# Fitting a minibinder to an OTU domain

The surface this binder covers runs from an acidic loop region, across a hydrophobic patch and a neighbouring helix, to strands bearing exposed tyrosines. It belongs to an OTU domain-containing protein from Emiliania huxleyi, which the 73-residue minibinder meets with helices 1 and 3.

Target: MANFARSLRLSGLKLFEVERDGNCFFRAIATGLGEHQGCHASYRERVVSHMEAHPDDYTPFLTFGEGDEEDDADFEQYLSRMRRDGEWAGQPELLAAVQALRVHLVVYQEERPSYRIECADKAAGCVRVSYHDGEHYNAVL

Starting binder: MKKRFFRQLKKLIKQVRKSGDERVEEILKEYEGYGIYKEGDNWVVDDEATEDEIPIIEPAFVKLAQLYLKLRK

Modelled complex:
């Protein structure tokens, strides 16, 4: 972590640590958009509402009721689960955040290349997050 | 949880490969050996894929998903 934070600073960026909980992606997004990380719930709702409004954009790569009794029965149940406080965001939610919030998203990683999820609007602003150990997001300002 | 990611990835690969677009194959080849491999003409998600591979291959998911959405229109 210290070397990662230093590497960001040398690039003119700043690591901002958010609460380590299941809301951390949405806390990082809120922070990256200039709001307090406590605003995470409104960003979760915006993302999930976007997915709800565009089922054909997400259901082709979501799984329901197959091979695991803990799988959601359908898309409605997936969205209901994803609306719960503390539910971890996955790659579908990262994509939905880009689309719903109309921002480019850059994901920095320790000892792995960063990657981008680009908004269709090339003039969109950019939100930066860091991803740690496959389980935690922080903001990059 | 981790098994959900690989099931979603498997479904996405199947969906996006229907297009026949060479960019799909280029993306998959970039991540070959990190939980996926090619067996004949089929891309397979490795049953023995580990949690360590998830952060490595996660970028492939969004690359393929965005490509799928572009090709579908």
């Amino acid at each position: 972590m210290a070397n990662f934070a230093r590497s960001l600073r040398l690039s003119g960026l700043k690591l901002f640590e958010v609460e380590r909980d299941g809301n951390c992606f949405f806390r990082a997004i809120a922070t990256g958009l200039g709001e307090h990380q406590g605003c995470h719930a409104s960003y979760r709702e915006r993302v999930v509402s976007h997915m709800e409004a565009h089922p054909d954009d997400y259901t082709p790569f979501l799984t329901f009721g197959e091979g695991d009794e803990e799988d959601d029965a359908d898309f409605e149940q997936y969205l209901s689960r994803m609306r719960r406080d503390g539910e971890w965001a996955g790659q579908p939610e990262l994509l939905a955040a880009v689309q719903a919030l109309r921002v480019h998203l850059v994901v920095y990683q320790e000892e792995r290349p960063s990657y981008r999820i680009e908004c269709a609007d090339k003039a969109a602003g950019c939100v930066r997050v860091s991803y740690h150990d496959g389980e935690h997001y922080n903001a990059v300002l | 949880m981790k098994k959900r990611f690989f099931r979603q990835l498997k479904k996405l690969i199947k969906q996006v490969r229907k297009s026949g677009d060479e960019r799909v194959e280029e993306i998959l080849k970039e991540y070959e050996g990190y939980g996926i491999y090619k067996e004949g003409d089929n891309w397979v998600v490795d049953d023995e894929a580990t949690e360590d591979e998830i952060p490595i291959i996660e970028p492939a998911f969004v690359k393929l998903a965005q490509l799928y959405l572009k090709l579908r229109k």

All structures and outcomes here are computed, reflecting predicted interface quality without experimental support. Each mutant is compared with its parent, the best design so far.

## R4Q/K11L/E58H/P59L

Q: Does R4Q/K11L/E58H/P59L make this a weaker binder?

A: Yes, far weaker in the prediction. In helix 1, binder Lys11 hydrogen-bonds to the backbone of target Thr59 and Leu62, which leucine cannot do, and Gln4 loses arginine's bond to target Glu70. In helix 3, His58 hydrogen-bonds to target Gln91 but no longer to Tyr131, while Leu59 still meets target Tyr115. Lost hydrogen bonds are a plausible cause, though no replacement is isolated.

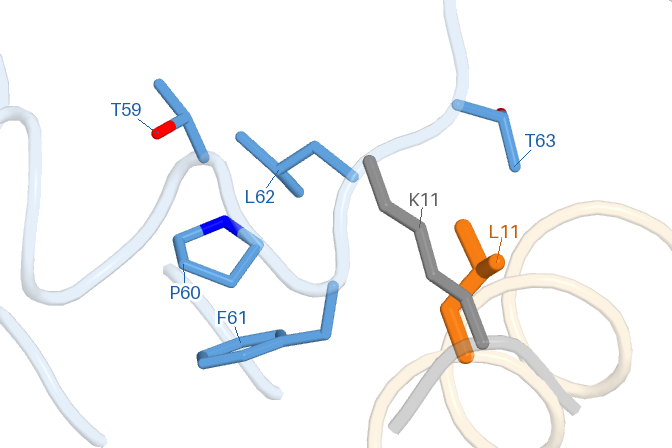
K11L beside target Thr59 to Thr63, with the old side chain gray, the new one orange and target residues blue. Each close-up shows one of several predicted models, with close polar atoms joined by dashes; the text goes by what most predictions agree on, which may be fewer bonds.

## K11M/Q66K/Y68V/L69N

Q: Assume K11M/Q66K/Y68V/L69N is introduced. Is binding predicted to drop?

A: Yes, it is predicted to drop steeply. Besides Lys11's grip on the target loop, the parent has Gln66 against target Leu95 and Ile117, Tyr68 against target Pro60, and Leu69 against target Asp57. The mutant cannot be placed reliably, so its new contacts are unknown.

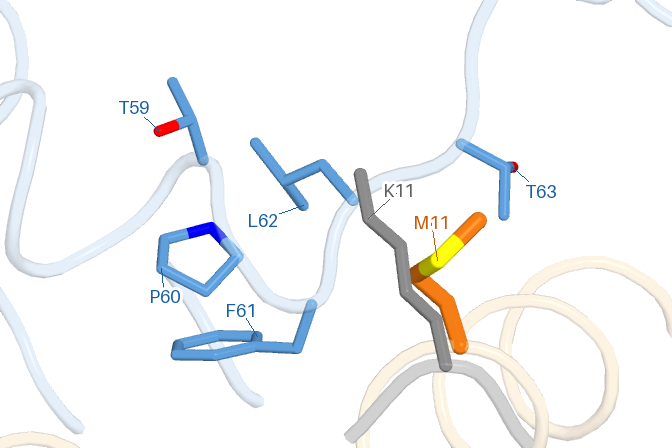
K11M beside target Thr59 to Thr63.

## E58M

Q: Would E58M be preferred over the parent for engaging the target?

A: No, the parent is predicted to bind better. Binder Glu58 hydrogen-bonds to target Tyr131 and, through its backbone, to Gln91. Methionine touches both and reaches target Tyr115, but makes neither bond. Nearby, binder Phe61 leaves target Pro92, so the cost may involve a shifted helix 3.

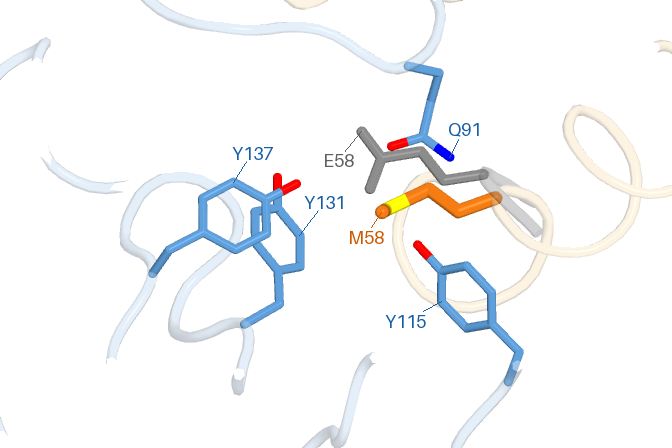
E58M with target Gln91, Tyr115 and Tyr131.

## P59M

Q: Does P59M weaken the binder?

A: Yes, modelled binding is weaker. Methionine rests on target Tyr115 just as proline does, so the local contact does not explain it. Elsewhere, binder Asp52 gains a salt bridge to target Arg112, while binder Ile56 and Val62 lose touch with target Arg112 and Gln91, respectively.

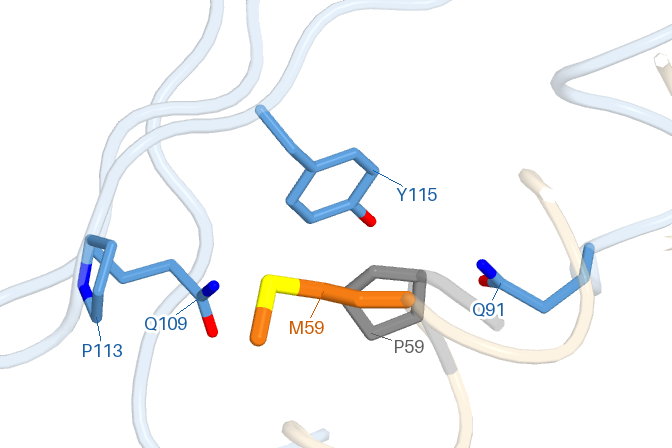
P59M with target Gln91, Gln109 and Tyr115.

## V62A

Q: Suppose V62A is introduced. Is binding predicted to drop?

A: No, it is predicted to rise, and this mutant becomes the parent. Alanine, midway along helix 3, keeps valine's contacts with target Tyr115 and Ile117 but gives up Gln91. Binder Gln66 gains a hydrogen bond to the backbone of target Arg116, and binder Tyr68 and Leu69 reach target Phe61 and Leu95. Although some contacts go, including binder Glu58's backbone bond, the smaller side chain probably lets the helix settle more comfortably.

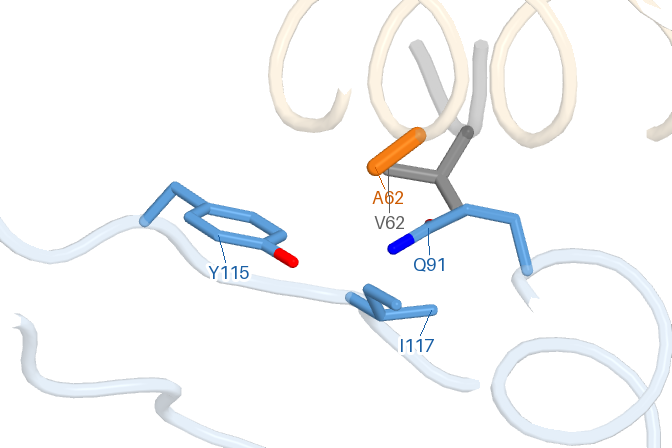
V62A with target Gln91, Tyr115 and Ile117.

## A62S

Q: Would A62S be preferred over the parent?

A: No, neither is predicted to bind better, so alanine stays. Serine retains contact with target Tyr115 but loses Ile117. Its hydroxyl is tolerated, suggesting that small size matters more here than hydrophobicity.

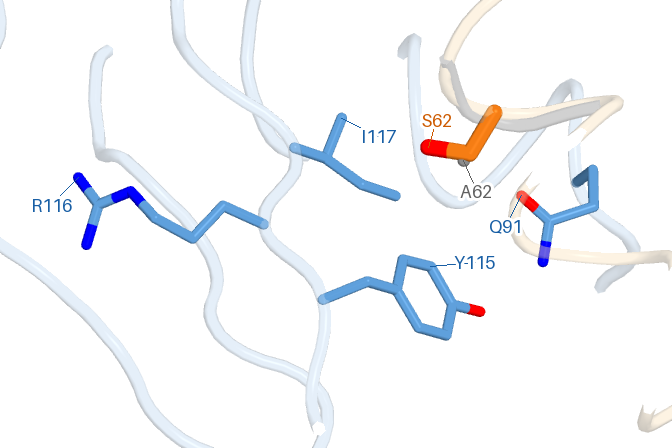
A62S with target Tyr115, Arg116 and Ile117.

## Q15V/I56Y/Y68F/R72H

Q: Does Q15V/I56Y/Y68F/R72H make a weaker binder?

A: No, predicted binding is about unchanged, and the parent stays. Binder Val15 keeps glutamine's contact with target Pro60, and Phe68 still covers target Pro60 and Phe61 without the tyrosine hydroxyl. Binder Tyr56 adds a hydrogen bond to target Arg112, while His72 forfeits the salt bridge to target Asp57. These effects may cancel, or each may be small.

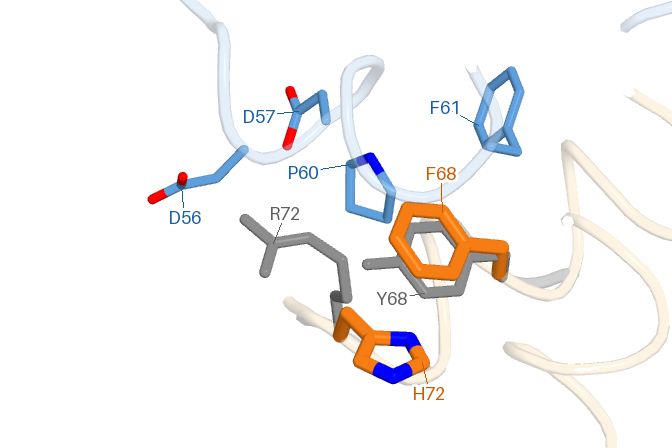
Y68F/R72H with target Asp56, Asp57, Pro60 and Phe61.

## E58M alongside Ala62

Q: Assume E58M is introduced into the Ala62 parent. Is binding predicted to drop?

A: No, it is predicted to stay level, and Glu58 is retained. Methionine again exchanges the hydrogen bond to target Tyr131 for contact with Tyr115. This parent already lacks the backbone bond to target Gln91, so it may have less to lose. The cost of a replacement can depend on its neighbours.

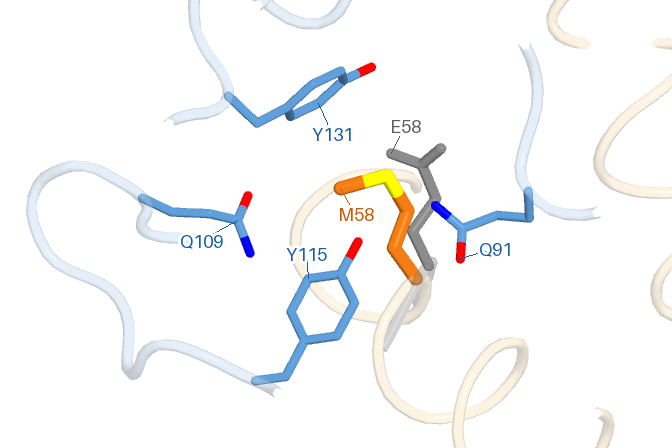
E58M with target Gln91, Gln109, Tyr115 and Tyr131.

## R7L

Q: Would R7L engage the target better than the parent does?

A: No, the two are expected to bind about equally, and the parent remains. Leucine preserves this helix 1 contact with target Thr63 but cannot form arginine's salt bridge to target Asp71. That pairing appears dispensable, as surface salt bridges competing with water often are.

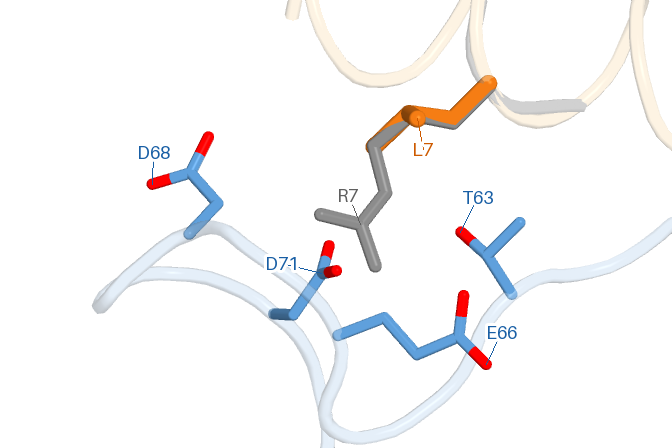
R7L with target Thr63, Asp68 and Asp71.

## F6L/R7K/P59E/K63Y

Q: Does F6L/R7K/P59E/K63Y make this a weaker binder?

A: No, a stronger one by prediction, and all four replacements carry forward. Binder Glu59 keeps proline's contact with target Tyr115, adding a hydrogen bond to target Gln109 and a salt bridge to Arg112. Binder Tyr63 also leans on target Tyr115, where lysine has no stable partner. In helix 1, Lys7 repeats arginine's contacts, and position 6 stays off the interface. The helix 3 changes look the likelier cause, with an acid now facing a positive charge, but neither is tested alone.

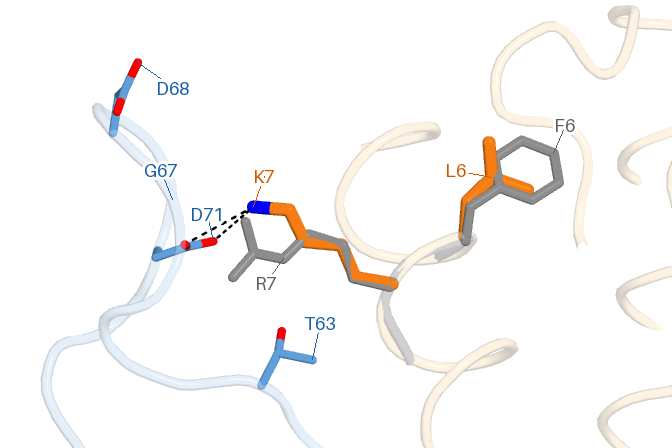
F6L/R7K with target Thr63, Asp68 and Asp71.

## K11H/Y31S/A65I/R72S

Q: Suppose K11H/Y31S/A65I/R72S is introduced. Is binding predicted to fall?

A: Yes, the predicted fall is large. Binder His11 bonds to the backbone of target Pro60 in place of lysine's bonds to Thr59 and Leu62. Binder Ile65 puts extra bulk against target Phe61, Gln91 and Leu95, and the two chains' Phe61 residues part. The serines remove a glancing helix 2 contact with target Arg112 and the salt bridge to target Asp57. A loosened loop and a crowded centre could both contribute.

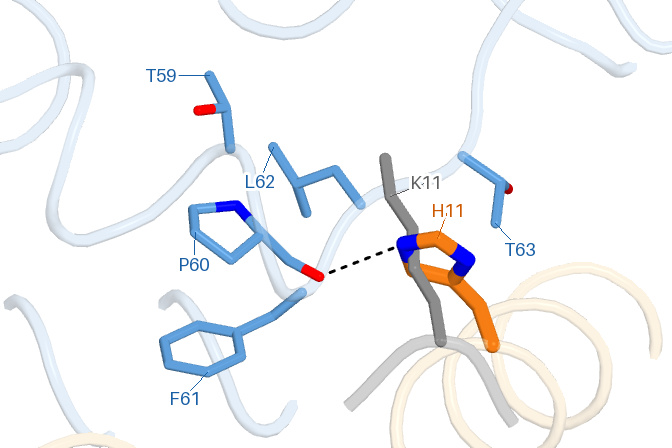
K11H beside target Thr59 to Thr63.

## Q15N/P55L/A60L/Y63K

Q: Would Q15N/P55L/A60L/Y63K be preferred over the parent?

A: No, computed binding is similar, so the parent is kept. Binder Asn15 hydrogen-bonds to the backbone of target Pro60, a residue that glutamine simply rests against. Binder Leu55 meets target Tyr131 more fully than proline does, and position 60 remains without a partner. Restoring binder Lys63 loses contact with target Tyr115, hinting that Tyr63 is not essential, although the other changes may compensate.

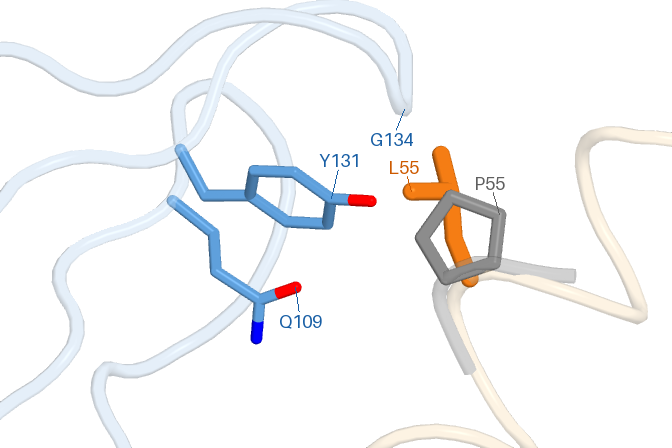
P55L with target Gln109, Tyr131 and Gly134.

## F61Y/A65E/Q66I/Y68K

Q: Does F61Y/A65E/Q66I/Y68K weaken the binder?

A: Yes, modelled binding is much weaker. Binder Tyr61 gains a hydrogen bond to the backbone of target Phe61 but leaves Pro92. Binder Ile66 cannot make glutamine's bonds to the backbone of target Arg116 and Glu118. Binder Glu65 and Lys68 bring charges against target Phe61, and Lys68 loses tyrosine's contact with target Pro60. Charge on a hydrophobic patch and lost strand bonds are both plausible penalties.

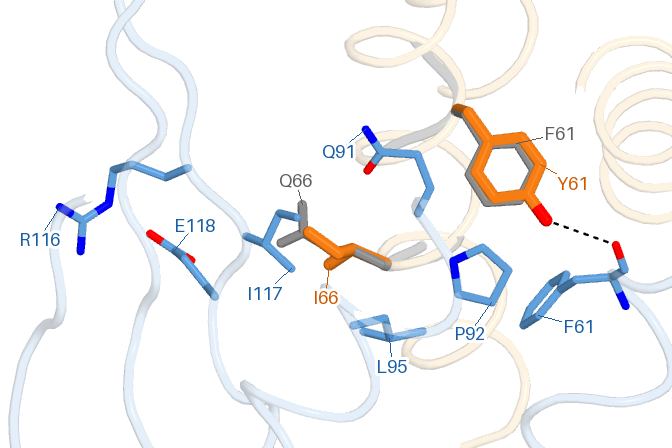
F61Y/Q66I with target Phe61, Gln91, Pro92 and Arg116 to Glu118.

## R72M

Q: Assume R72M is introduced. Is binding predicted to drop?

A: No, it is predicted to hold steady, and the parent stands. Near the end of helix 3, arginine touches target Asp56 and pairs with Asp57, whereas methionine finds no lasting partner. This peripheral salt bridge seems to add little.

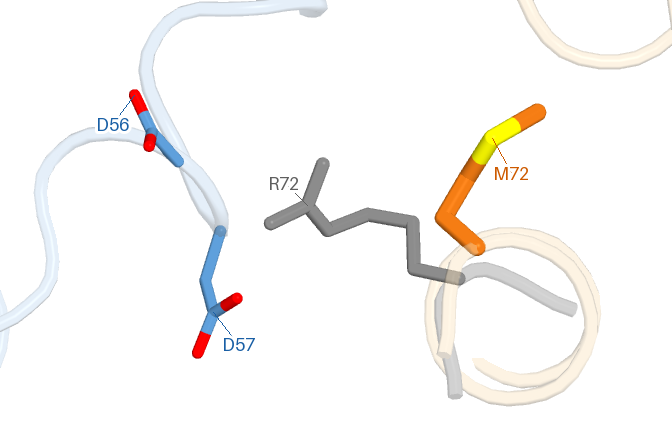
R72M with target Asp56 and Asp57.

## V16A

Q: Would V16A be favored over the parent?

A: No, neither has a predicted advantage, so valine stays. Neither side chain makes a stable target contact from this helix 1 position, which fits the lack of effect.

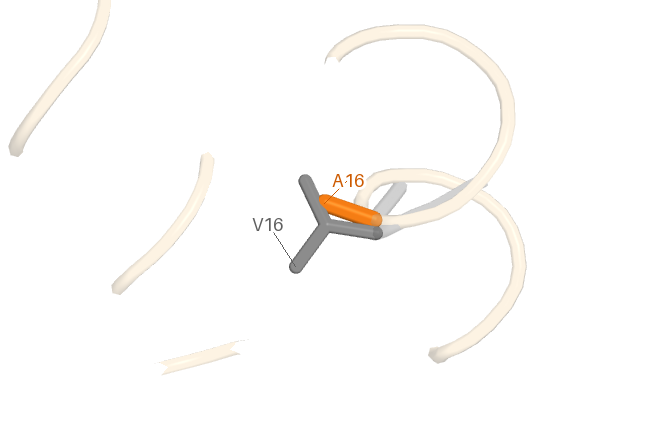
V16A, with no target residue near enough to draw.

## K11Y/L12F/P55Y/E58F

Q: Does K11Y/L12F/P55Y/E58F make a weaker binder?

A: Yes, predicted binding is far weaker. Binder Tyr11 lies along the target loop without lysine's hydrogen bonds, while Phe12 meets target Phe61 as leucine does. Binder Phe58 loses the hydrogen bond to target Tyr131 but gains a backbone bond to Gln91, and binder Tyr55 adds bonds to the backbone of target Glu110 and Tyr131. Binder Phe61 also slips off target Pro92. Every mutant lacking Lys11 fares badly, which implicates its loss, though it is never replaced alone.

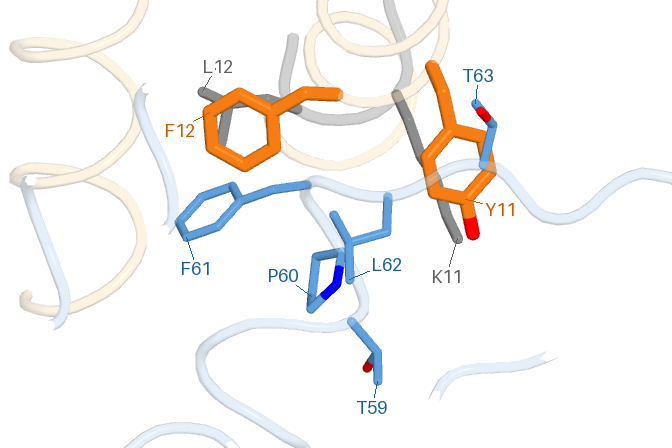
K11Y/L12F beside target Thr59 to Thr63.

## What this target wants

The best design carries F6L/R7K/P59E/V62A/K63Y and is predicted to bind far better than the start, with a confidently modelled interface.

Final binder: MKKRFLKQLKKLIKQVRKSGDERVEEILKEYEGYGIYKEGDNWVVDDEATEDEIPIIEEAFAYLAQLYLKLRK

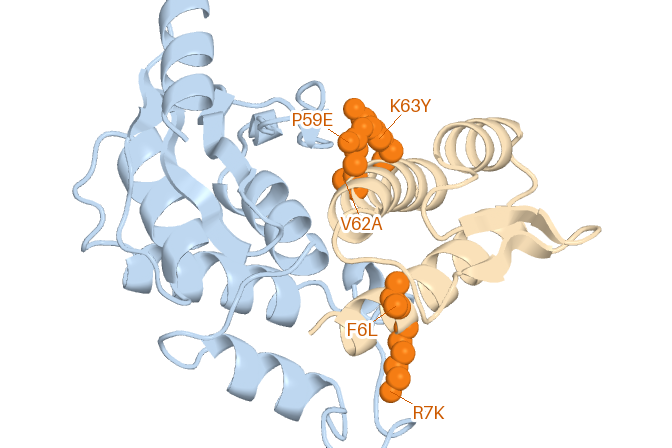
The whole final complex, with the target pale blue, the binder pale orange and side chains that differ from the start as orange spheres.

The predictions favor a small side chain at binder position 62, facing target Tyr115 and Ile117: alanine beats valine, and serine does about as well as alanine. On evidence from combined replacements, they also favor glutamate at 59, beside target Gln109 and Arg112, and lysine at 11 and glutamine at 66 to hydrogen-bond with the target backbone.

Around target Pro60, Phe61 and Pro92, the favored designs keep binder Leu12, aromatic rings at 61 and 68, and alanine at 65. Binder Glu58 is the safer choice opposite target Tyr131, though methionine is tolerated alongside Ala62. The salt bridges from binder positions 7 and 72 each appear optional. The predictions argue against combinations that sacrifice the backbone bonds from positions 11 and 66, or add bulk at 65 or charge at 65 and 68 against the hydrophobic patch.